Scientist: A histidine stands out on this target, in a loop beside a helical face. In the modelled starting complex, four binder residues crowd around it. The target is inositol-1-monophosphatase from Bacillales, possibly one domain of it, and the binder is a nanobody.

Target sequence: MRNPEIKEWGMLAKQCALGAGKLIEEMLAHPLEVMYKSSASDLVTSVDRAVEQLVIDKIMKAYPDHGILGEEGLIACKPDEFDTVWMVDPIDGTTNFVHQQQNYCISIAVYHKGVCEVGVVYDPTREEMFYAERGGGAFLNDEPLQVKRNKEMKEALLSTSLFWNRRAMKSGLSEKMQHLAHRSRGIRVYGVAALELAYVAAGRLDAYISLNLNPWDYGAGRLLVEEAGCMISALDGTDLPFAERSSILAANPNLYNFLLEFLMERPL

Starting binder sequence: EVQLQASGGGLVQAGGSLRLSCAASRSLDDFVIYGWYRQAPGKQRELVASILFDGLTMYPDSVKGRFAISRDNAENTVYLQMNSLKPEDTAVYYCNTLDFDIQRFWGQGTQVTVSS

Structure prediction before any mutation:
């Protein structure tokens, strides 16, 4: 029997994501008329902060005793001091946001006593709401996500940006990414961690590999991946931490053990 | 419901200055964007300055360096300082805001006339 509070948290998380998307649309329509010669990075920072503030206001109105850990840090949060903590990334994929005005998302996760219970990844440009409750499955716009269990490596579409990452190059990991590209149907790089995790859950990608993500980057996506029947962990196979940075290996269940073992081998 | 009261318009010679005021009926902390717009006869309404809740200001090239938007939270008022005015700046000026509930509000216009 699922905790009824989880459903209420999930409804609020979806409302926050939808409101965030609409606020972004209004703010982008307004500043675009003023010209691009103003600093684009300052505008992105302001939009991130406005979205985080909107989400804080909605959460605090309903749950004044919850913690909120946001990328912009507009409210102080020591996660260990709260039973329930919301992990908020107002805009994941800020480079894409600036350059493309698409291919970005809002990511909201709700943790209760260190367990991720609700995850929302919302792509406002495509109006795609990825949603999961622990024990309740994963959904795209209320349609259940189903994992394919017959996926083979030669048929797999992978996502990673570790080709040019300095740590990956020095450790031999970027060479491993090259070998995976050769053994698969190829690589896609979206530059939006939360969305790439949602795409693994949706079967649009068969794996996602990353070295260093913040809790608000992976919080919602990890639940989507788990509830869709896929596997997720750090690159060494350990469980993802609470409220700390982590590496990520997320994959279709047929590929996960191979990828984990391959990534843990000595560099070539 | 939000009321925006724009004031400070008038007649000024080219090269002169004016300061417009927009007093809000609610705390400025309720709003994500304040904007000043203008509309000259026969032209479309255009944005001339905006200030975001965190203080970021933005201007089109036509007024950049001449206009400055600012806010006073204690007075619930947003200002537009207009310097080096040109006859082309003649228009009705309107203030506008967007709140965090994604509602837009418009003030009544104030006439600015710049004579040569």
């Amino acid at each position: 029997m699922r905790n009824p509070e989880i459903k209420e948290w999930g409804m609020l998380a979806k409302q926050c994501a939808l409101g965030a998307g609409k606020l972004i649309e209004e703010m982008l329509a307004h500043p675009l008329e003023v010209m691009y010669k103003s600093s684009a990075s300052d505008l992105v920072t302001s939009v991130d902060r406005a979205v985080e503030q909107l989400v804080i206001d909605k959460i605090m109105k309903a749950y004044p005793d919850h913690g909120i850990l946001g990328e912009e840090g507009l409210i102080a949060c020591k996660p260990d001091e709260f039973d329930t903590v919301w992990m908020v990334d107002p805009i994941d994929g800020t480079t894409n946001f600036v350059h493309q005005q698409q291919n970005y998302c809002i990511s909201i996760a709700v943790y209760h006593k260190g367990v991720c219970e609700v995850g929302v990844v919302y792509d406002p440009t495509r109006e795609e709401m990825f949603y999961a409750e622990r024990g309740g499955g994963a959904f795209l716009n209320d349609e259940p996500l189903q994992v394919k269990r017959n996926k083979e490596m030669k048929e797999a579409l992978l996502s990673t940006s570790l080709f040019w990452n300095r740590r990956a190059m020095k450790s031999g990991l970027s060479e491993k990414m090259q070998h995976l590209a050769h053994r698969s149907r190829g690589i896609r790089v979206y530059g939006v961690a939360a969305l790439e995790l949602a795409y693994v859950a949706a079967g649009r990608l068969d794996a996602y590999i990353s070295l260093n993500l913040n809790p608000w980057d992976y919080g919602a996506g990890r639940l989507l991946v788990e509830e869709a029947g896929c596997m997720i962990s750090a690159l060494d196979g350990t469980d993802l931490p609470f409220a700390e940075r982590s590496s990520i290996l997320a994959a279709n269940p047929n590929l996960y053990n191979f990828l984990l073992e391959f990534l843990m081998e000595r560099p070539l | 419901e939000v009321q925006l009261q724009a004031s400070g318009g008038g007649l000024v010679q080219a090269g002169g200055s004016l300061r417009l005021s927009c007093a809000a009926s609610r705390s400025l902390d309720d709003f994500v964007i304040y904007g000043w717009y203008r509309q000259a006869p026969g032209k479309q309404r255009e944005l001339v300055a905006s200030i975001l809740f965190d203080g970021l200001t933005m201007y089109p090239d036509s007024v950049k360096g001449r206009f400055a938007i600012s806010r006073d939270n204690a007075e619930n008022t947003v200002y537009l300082q207009m310097n080096s005015l040109k006859p082309e700046d003649t228009a009705v000026y309107y203030c506008n805001t967007l709140d965090f509930d994604i509602q837009r509000f418009w003030g009544q216009g104030t006439q600015v006339t710049v004579s040569s």

Colleague: That is the target's His30, touched by the binder's Ile33, Tyr37, Leu47 and Ser50, numbered straight along the chain. Nearby, binder CDR2 reaches the target's Asp42 to Ala50, and CDR3 lies against Lys22, Leu23, Glu26 and Leu54. Poses and verdicts alike are computed; no experiment stands behind any statement about binding here.

Scientist: Trial 1 takes the starting design as the parent and combines I33R in CDR1, L52F in CDR2 and I102D in CDR3. Is it predicted to strengthen binding?

Colleague: No, predicted binding gets much weaker, so the parent stays. In the parent, the binder's Ile33 packs against target Met27 and His30, Ile102 covers Lys22, Leu23 and Glu26, and Leu52 makes only marginal contact. The model settles on no reliable pose for the triple variant, so there are no new contacts to read. One inference is that charged side chains at 33 and 102 replace greasy ones poorly beside Met27 and Leu23.

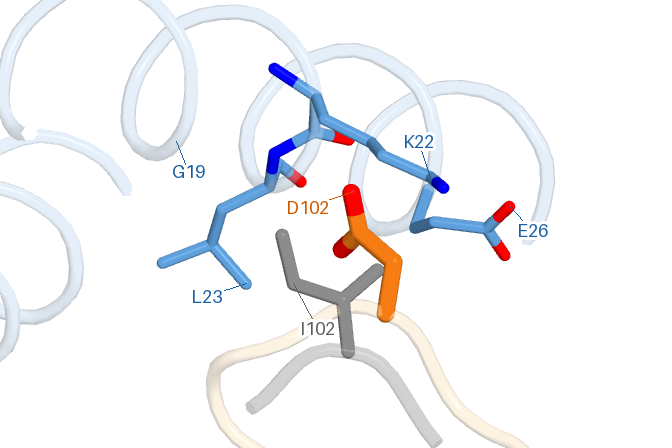
I102D laid onto the earlier pose, old side chain gray and new one orange, with target Gly19, Lys22, Leu23 and Glu26 in blue. The close-ups each come from a single predicted structure, whose polar contacts are dashed; the text follows the consensus of the predictions, so the two can differ.

Scientist: Trial 2 makes three CDR2 swaps: L52F, T57I and M58G. True or false: predicted binding changes very little?

Colleague: False; it is predicted to improve, and all three swaps carry forward into the new parent. The binder's Phe52 now packs on target Met27 and His30, where Leu52 had little hold. Gly58 gives up Met58's packing on Pro31 and Val34, while Ile57 only grazes Glu33. The pose also shifts, letting binder Lys64 form a salt bridge with target Glu33. The larger aromatic ring at 52 may help, but the three swaps can't be separated.

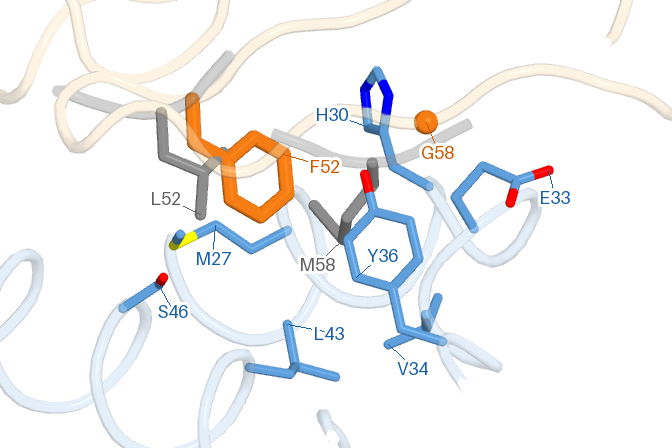
L52F and M58G, with target Met27, His30, Glu33, Val34, Tyr36, Leu43 and Ser46.

Scientist: Trial 3 puts back two earlier residues, F52L and I57T, and adds F100V in CDR3. I'm tempted to drop it. Would I miss a better binder?

Colleague: No, drop it; the predicted loss is large, and the parent stands. Leu52 packs on target Met27 and Met35 but leaves His30. Thr57 sits loosely by Met35 and Ser38. Val100 loses the packing Phe100 had on Ala50 and Gln53. Val is small and has no ring, which may leave that patch poorly covered, though the swaps came together.

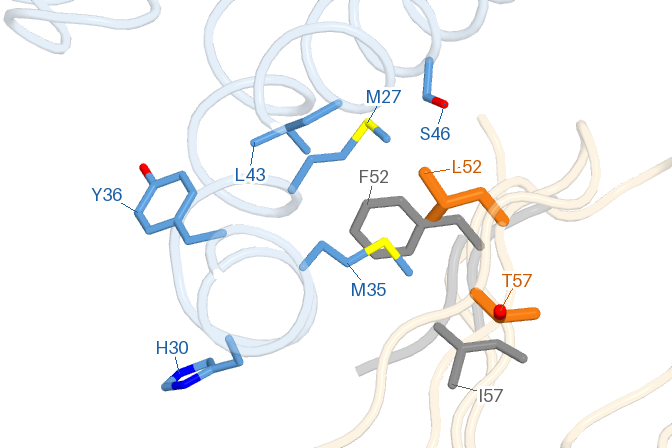
F52L and I57T, with target Met27, His30, Met35, Tyr36, Leu43 and Ser46.

Scientist: Trial 4 is a single CDR2 swap, F53L. How would you classify it: affinity-enhancing, affinity-reducing or neutral?

Colleague: Affinity-reducing by prediction, and strongly so; Phe53 stays. With nothing else changed, the effect belongs to this swap. Phe53 packs on target Arg49 and Ala50, whereas Leu53 finds no lasting contact. Leu is greasy too, so what is missing is probably the broad, flat ring.

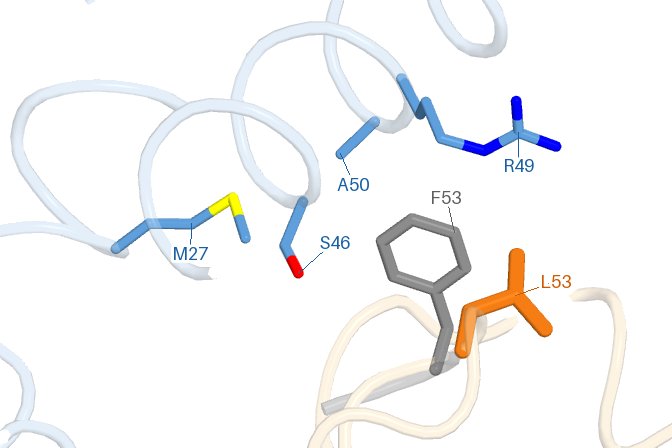
F53L, with target Met27, Ser46, Arg49 and Ala50.

Scientist: Trial 5 combines S50N and Y59R in CDR2 with I102T in CDR3. Would that hurt the binder's predicted grip?

Colleague: Yes, it is predicted to weaken binding, so the parent is kept. Asn50 trades Ser50's packing on target His30 for a hydrogen bond to Tyr36. Arg59 loses Tyr59's contact with Glu33. Thr102 still touches Lys22 and Leu23 and gains Glu26, but loses Gly19 and Leu54. The pose moves as well. Thr's polarity may suit this greasy spot less than Ile, but no single swap can be blamed.

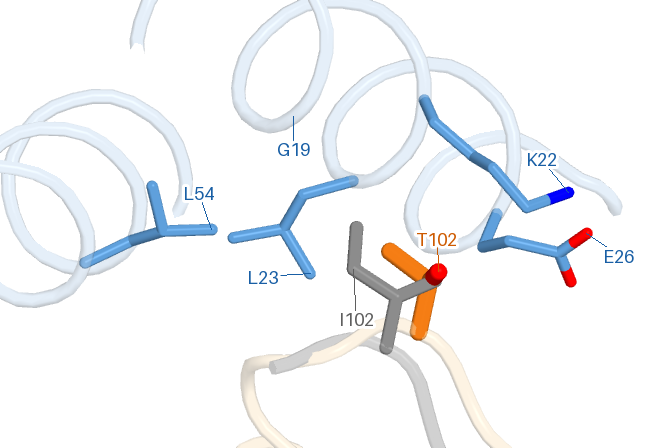
I102T, with target Gly19, Lys22, Leu23, Glu26 and Leu54.

Scientist: Trial 6 has D54H in CDR2, plus L98Q and F100W in CDR3. Does it strengthen predicted binding?

Colleague: No, it is predicted to bind far more weakly, and the parent holds. Asp54 had a hydrogen bond to target Ser46; His54 packs on Ala50 instead. Gln98 keeps Leu98's contact with Glu26 and adds a hydrogen bond. Trp100 slides off Ala50 and Gln53 onto Leu54 and Asp57, and the pose shifts. Trp may simply be too big for the spot Phe100 fills.

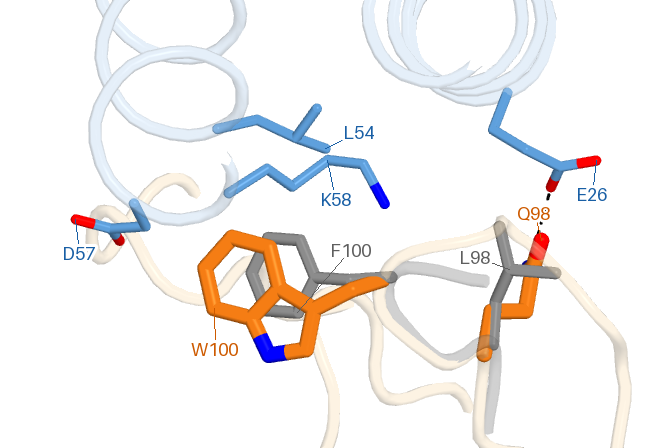
L98Q and F100W, the old binder laid onto the new pose, with target Glu26, Leu54, Asp57 and Lys58.

Scientist: Trial 7 pairs I33L in CDR1 with G58S in CDR2. True or false: predicted binding barely changes?

Colleague: False; it is predicted to deteriorate, and neither swap is kept. Leu33 still packs on target His30 but loses Met27. Ser58 gains a hydrogen bond to the backbone of Pro31, evidently not enough to compensate. Leu and Ile are equally greasy, so side-chain shape may matter at 33.

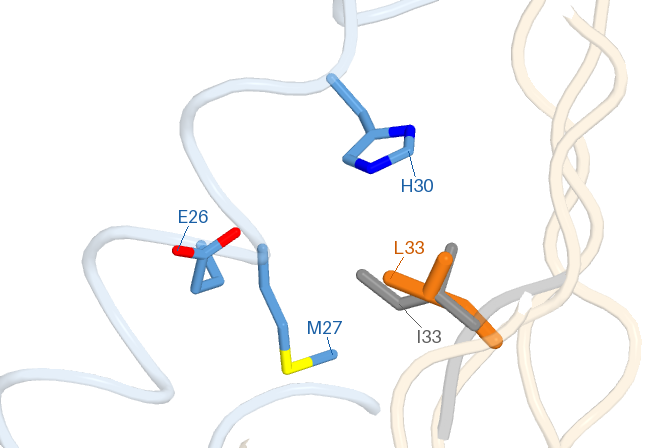
I33L, with target Glu26, Met27 and His30.

Scientist: Trial 8 brings L56G and G58V in CDR2 and D101Q in CDR3. Should I drop it, or would that miss a better binder?

Colleague: Drop it; predicted binding declines sharply, and the parent remains. Gly56 abandons Leu56's packing on target Asp42 and Leu43. Val58 packs on Val34 and Ser39. Gln101 makes no steady contact, where Asp101 had a salt bridge with Lys58. Losing that charge pairing is a plausible contributor, but the pose shifts too, and the swaps aren't separated.

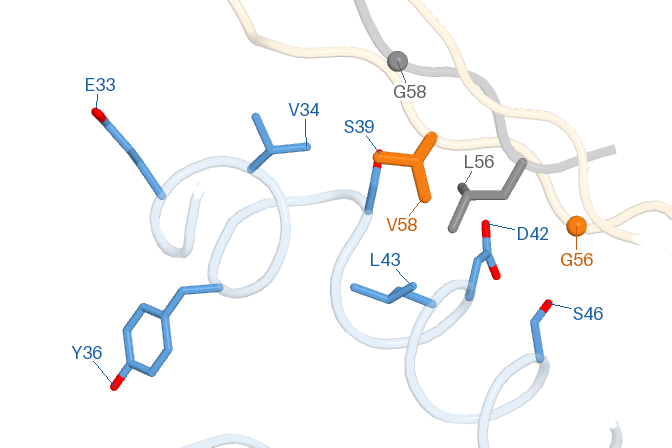
L56G and G58V, with target Glu33, Val34, Tyr36, Ser39, Asp42, Leu43 and Ser46.

Scientist: Trial 9 is F100Y alone, in CDR3. Enhancing, reducing or neutral?

Colleague: Affinity-enhancing, as predicted, and Tyr100 joins the new parent. The gain belongs to this one swap, yet the contacts don't explain it: Tyr100 packs on target Ala50 and Gln53, just as Phe100 did. Perhaps the added hydroxyl suits a surface that is partly polar.

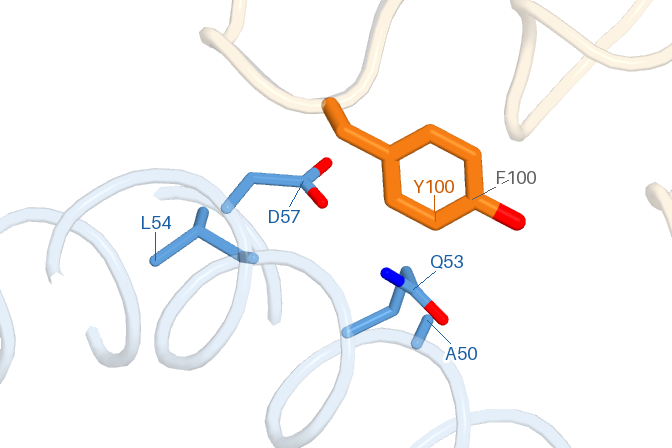
F100Y, with target Ala50, Gln53, Leu54 and Asp57.

Scientist: Trial 10 enlarges three side chains: F53Y and G58F in CDR2, I102W in CDR3. Would it hurt the predicted grip?

Colleague: Yes, badly, according to the prediction, so the parent stays. On paper the contacts look rich. Tyr53 hydrogen-bonds to the backbone of target Ala50 and Leu54, and Phe58 packs on His30, Pro31 and Met35. Trp102 keeps Gly19, Lys22 and Leu23 but loses Leu54. The pose shifts, however, and binder Val32 comes away from Leu23 and Met27. The extra bulk may be forcing that move.

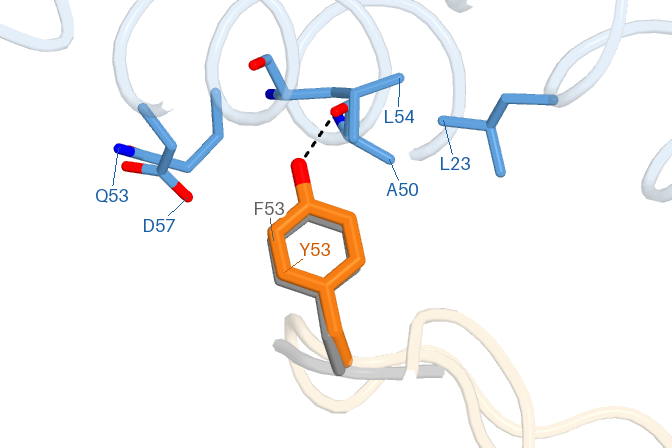
F53Y, the old binder laid onto the new pose, with target Leu23, Ala50, Gln53, Leu54 and Asp57.

Scientist: Trial 11 removes three rings: F52M and F53M in CDR2, Y100G in CDR3. Does predicted binding get stronger?

Colleague: No, it becomes much weaker in the prediction, and the parent is unchanged. Phe52 had packed on target Met27, His30 and Leu32, Phe53 on Ser46, Arg49 and Ala50, and Tyr100 on Ala50 and Gln53. The variant's pose is too uncertain to show what replaces them. Losing three aromatic surfaces at once is the likely problem.

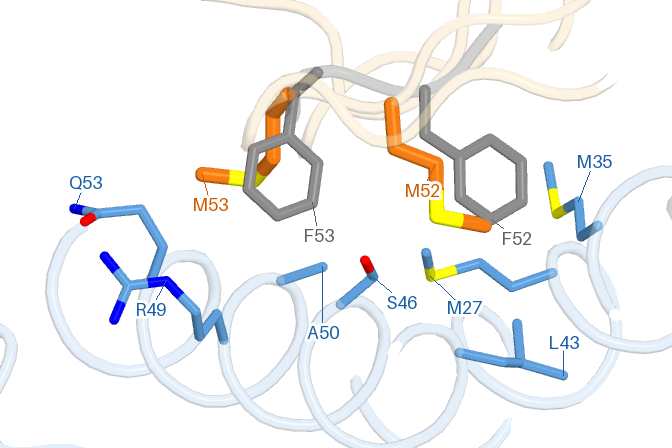
F52M and F53M, with target Met27, Met35, Leu43, Ser46, Arg49, Ala50 and Gln53.

Scientist: Trial 12 joins F53H in CDR2 with D101N in CDR3. True or false: predicted binding changes very little?

Colleague: False; it is predicted to improve, and both swaps enter the new parent. His53 gives up Arg49 but still packs on target Ser46 and Ala50, and it hydrogen-bonds to Ser46's side chain and backbone. Asn101 replaces Asp101's salt bridge to Lys58 with a hydrogen bond. His is a ring that can also hydrogen-bond, which may suit Ser46, but the pair can't be split.

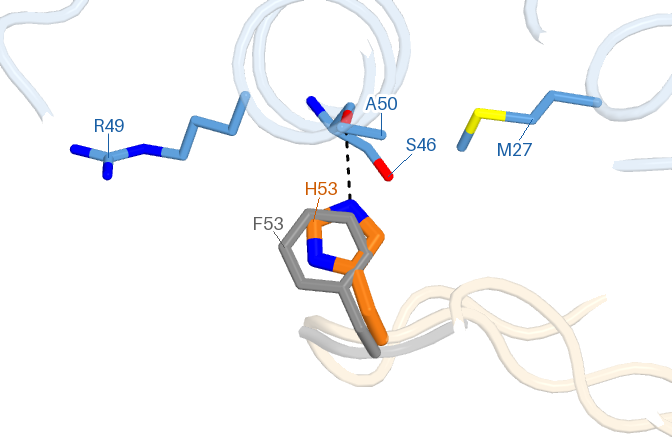
F53H, with target Met27, Ser46, Arg49 and Ala50.

Scientist: Trial 13 tries I33Y in CDR1 and Y100F in CDR3. Would dropping it lose a better binder?

Colleague: No, drop it; predicted binding declines, and the parent stays. Tyr33 holds target His30 but loses Met27. Phe100 packs on Ala50 and Gln53 as Tyr100 did. Asn101's hydrogen bond to Lys58 also disappears. The loss of Met27 may matter, and removing Tyr100's hydroxyl could contribute.

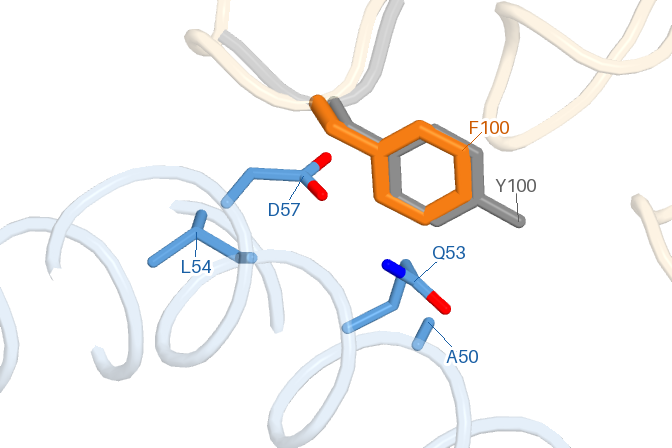
Y100F, with target Ala50, Gln53, Leu54 and Asp57.

Scientist: Trial 14 has D30S in CDR1, H53F in CDR2 and I102V in CDR3. How do you classify it?

Colleague: Neutral: predicted binding is about the same, and the parent is retained. Position 30 has no steady contact either way. Phe53 regains target Arg49 but loses His53's hydrogen bonds to Ser46. Val102 keeps Lys22 and Leu23 while losing Gly19 and Leu54. Val is still greasy, which may be why it is tolerated, though opposing effects could also cancel.

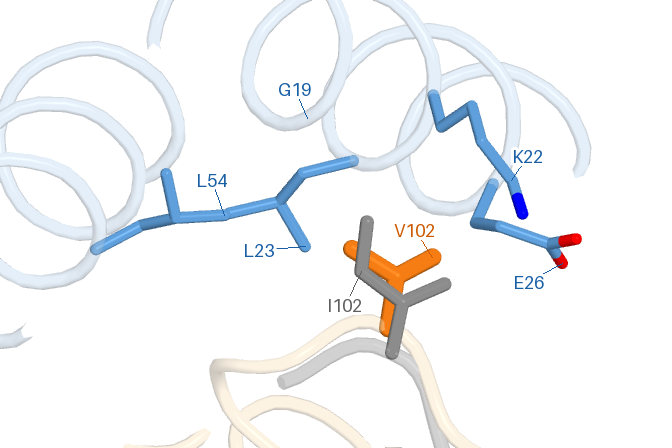
I102V, with target Gly19, Lys22, Leu23, Glu26 and Leu54.

Scientist: Trial 15 pairs V32I in CDR1 with N101Y in CDR3. Would it hurt the predicted grip?

Colleague: Yes, the predicted weakening is large, and the parent stands. Ile32 packs on target Leu23 and Met27 just as Val32 did. Tyr101 loses the hydrogen bond to Lys58 and only skims Asp57 and Lys61. That lost polar partner is the more visible change, but the swaps weren't tested apart.

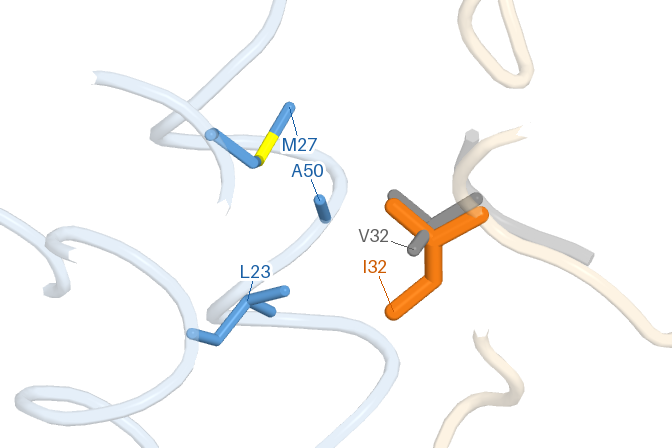
V32I, with target Leu23, Met27 and Ala50.

Scientist: Trial 16 makes G58V in CDR2, with L98V and I102L in CDR3. Is predicted binding stronger?

Colleague: No, it is far weaker by prediction, so the parent is kept. Val58 packs on target Leu32, displacing Phe52 from it. Val98 keeps Glu26. Leu102 holds Lys22 and Leu23 but loses Gly19 and Leu54, and His53 loses its hydrogen bond to Ser46's side chain. Bulk at 58 may crowd its neighbors, though the other swaps could share the blame.

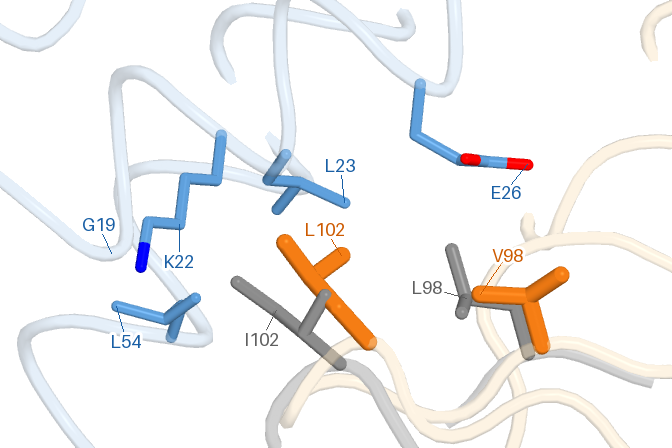
L98V and I102L, with target Gly19, Lys22, Leu23, Glu26 and Leu54.

Scientist: So which design ends up best overall?

Colleague: The parent from trial 12, predicted to bind far better than the start. It carries L52F, F53H, T57I, M58G, F100Y and D101N.

Best design sequence: EVQLQASGGGLVQAGGSLRLSCAASRSLDDFVIYGWYRQAPGKQRELVASIFHDGLIGYPDSVKGRFAISRDNAENTVYLQMNSLKPEDTAVYYCNTLDYNIQRFWGQGTQVTVSS

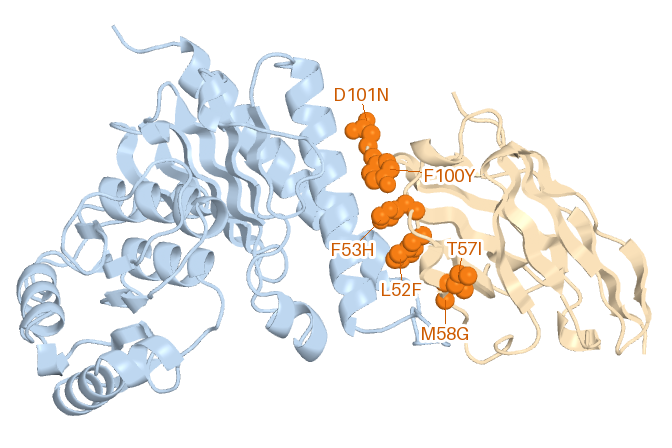
The whole final complex, target pale blue and binder pale orange, with side chains that differ from the start as orange spheres.

Scientist: What does this target want from a binder?

Colleague: The predictions favor greasy and aromatic side chains over the helical face, with polar partners placed around them. At 33, Ile reaches both Met27 and His30; Arg, Leu and Tyr all came with losses. At 52, Phe is favored over Leu or Met. At 102, a greasy branched residue looks best: Ile, perhaps Val. Asp, Thr, Trp and Leu sat in weaker variants, always alongside other swaps.

Scientist: And the positions facing Ser46 to Lys58?

Colleague: At 53, a ring is favored. Leu fails on its own, while His and Phe are hard to rank and Tyr came with a shifted pose. At 100, Tyr beats Phe directly; Val, Gly and Trp appear only in much weaker combinations. At 101, Asn or Asp can engage Lys58, whereas Gln and Tyr lose it. Keep Asp54 for Ser46, Lys64 for Glu33 and Arg104 for Glu26.

Scientist: What should be avoided?

Colleague: Bulk at 58, where Gly is favored and Ser, Val and Phe all came with losses, and acidic groups near Glu26 or Glu33. Don't judge by contacts alone, either: trial 10 gained several and still fell far behind in the predictions.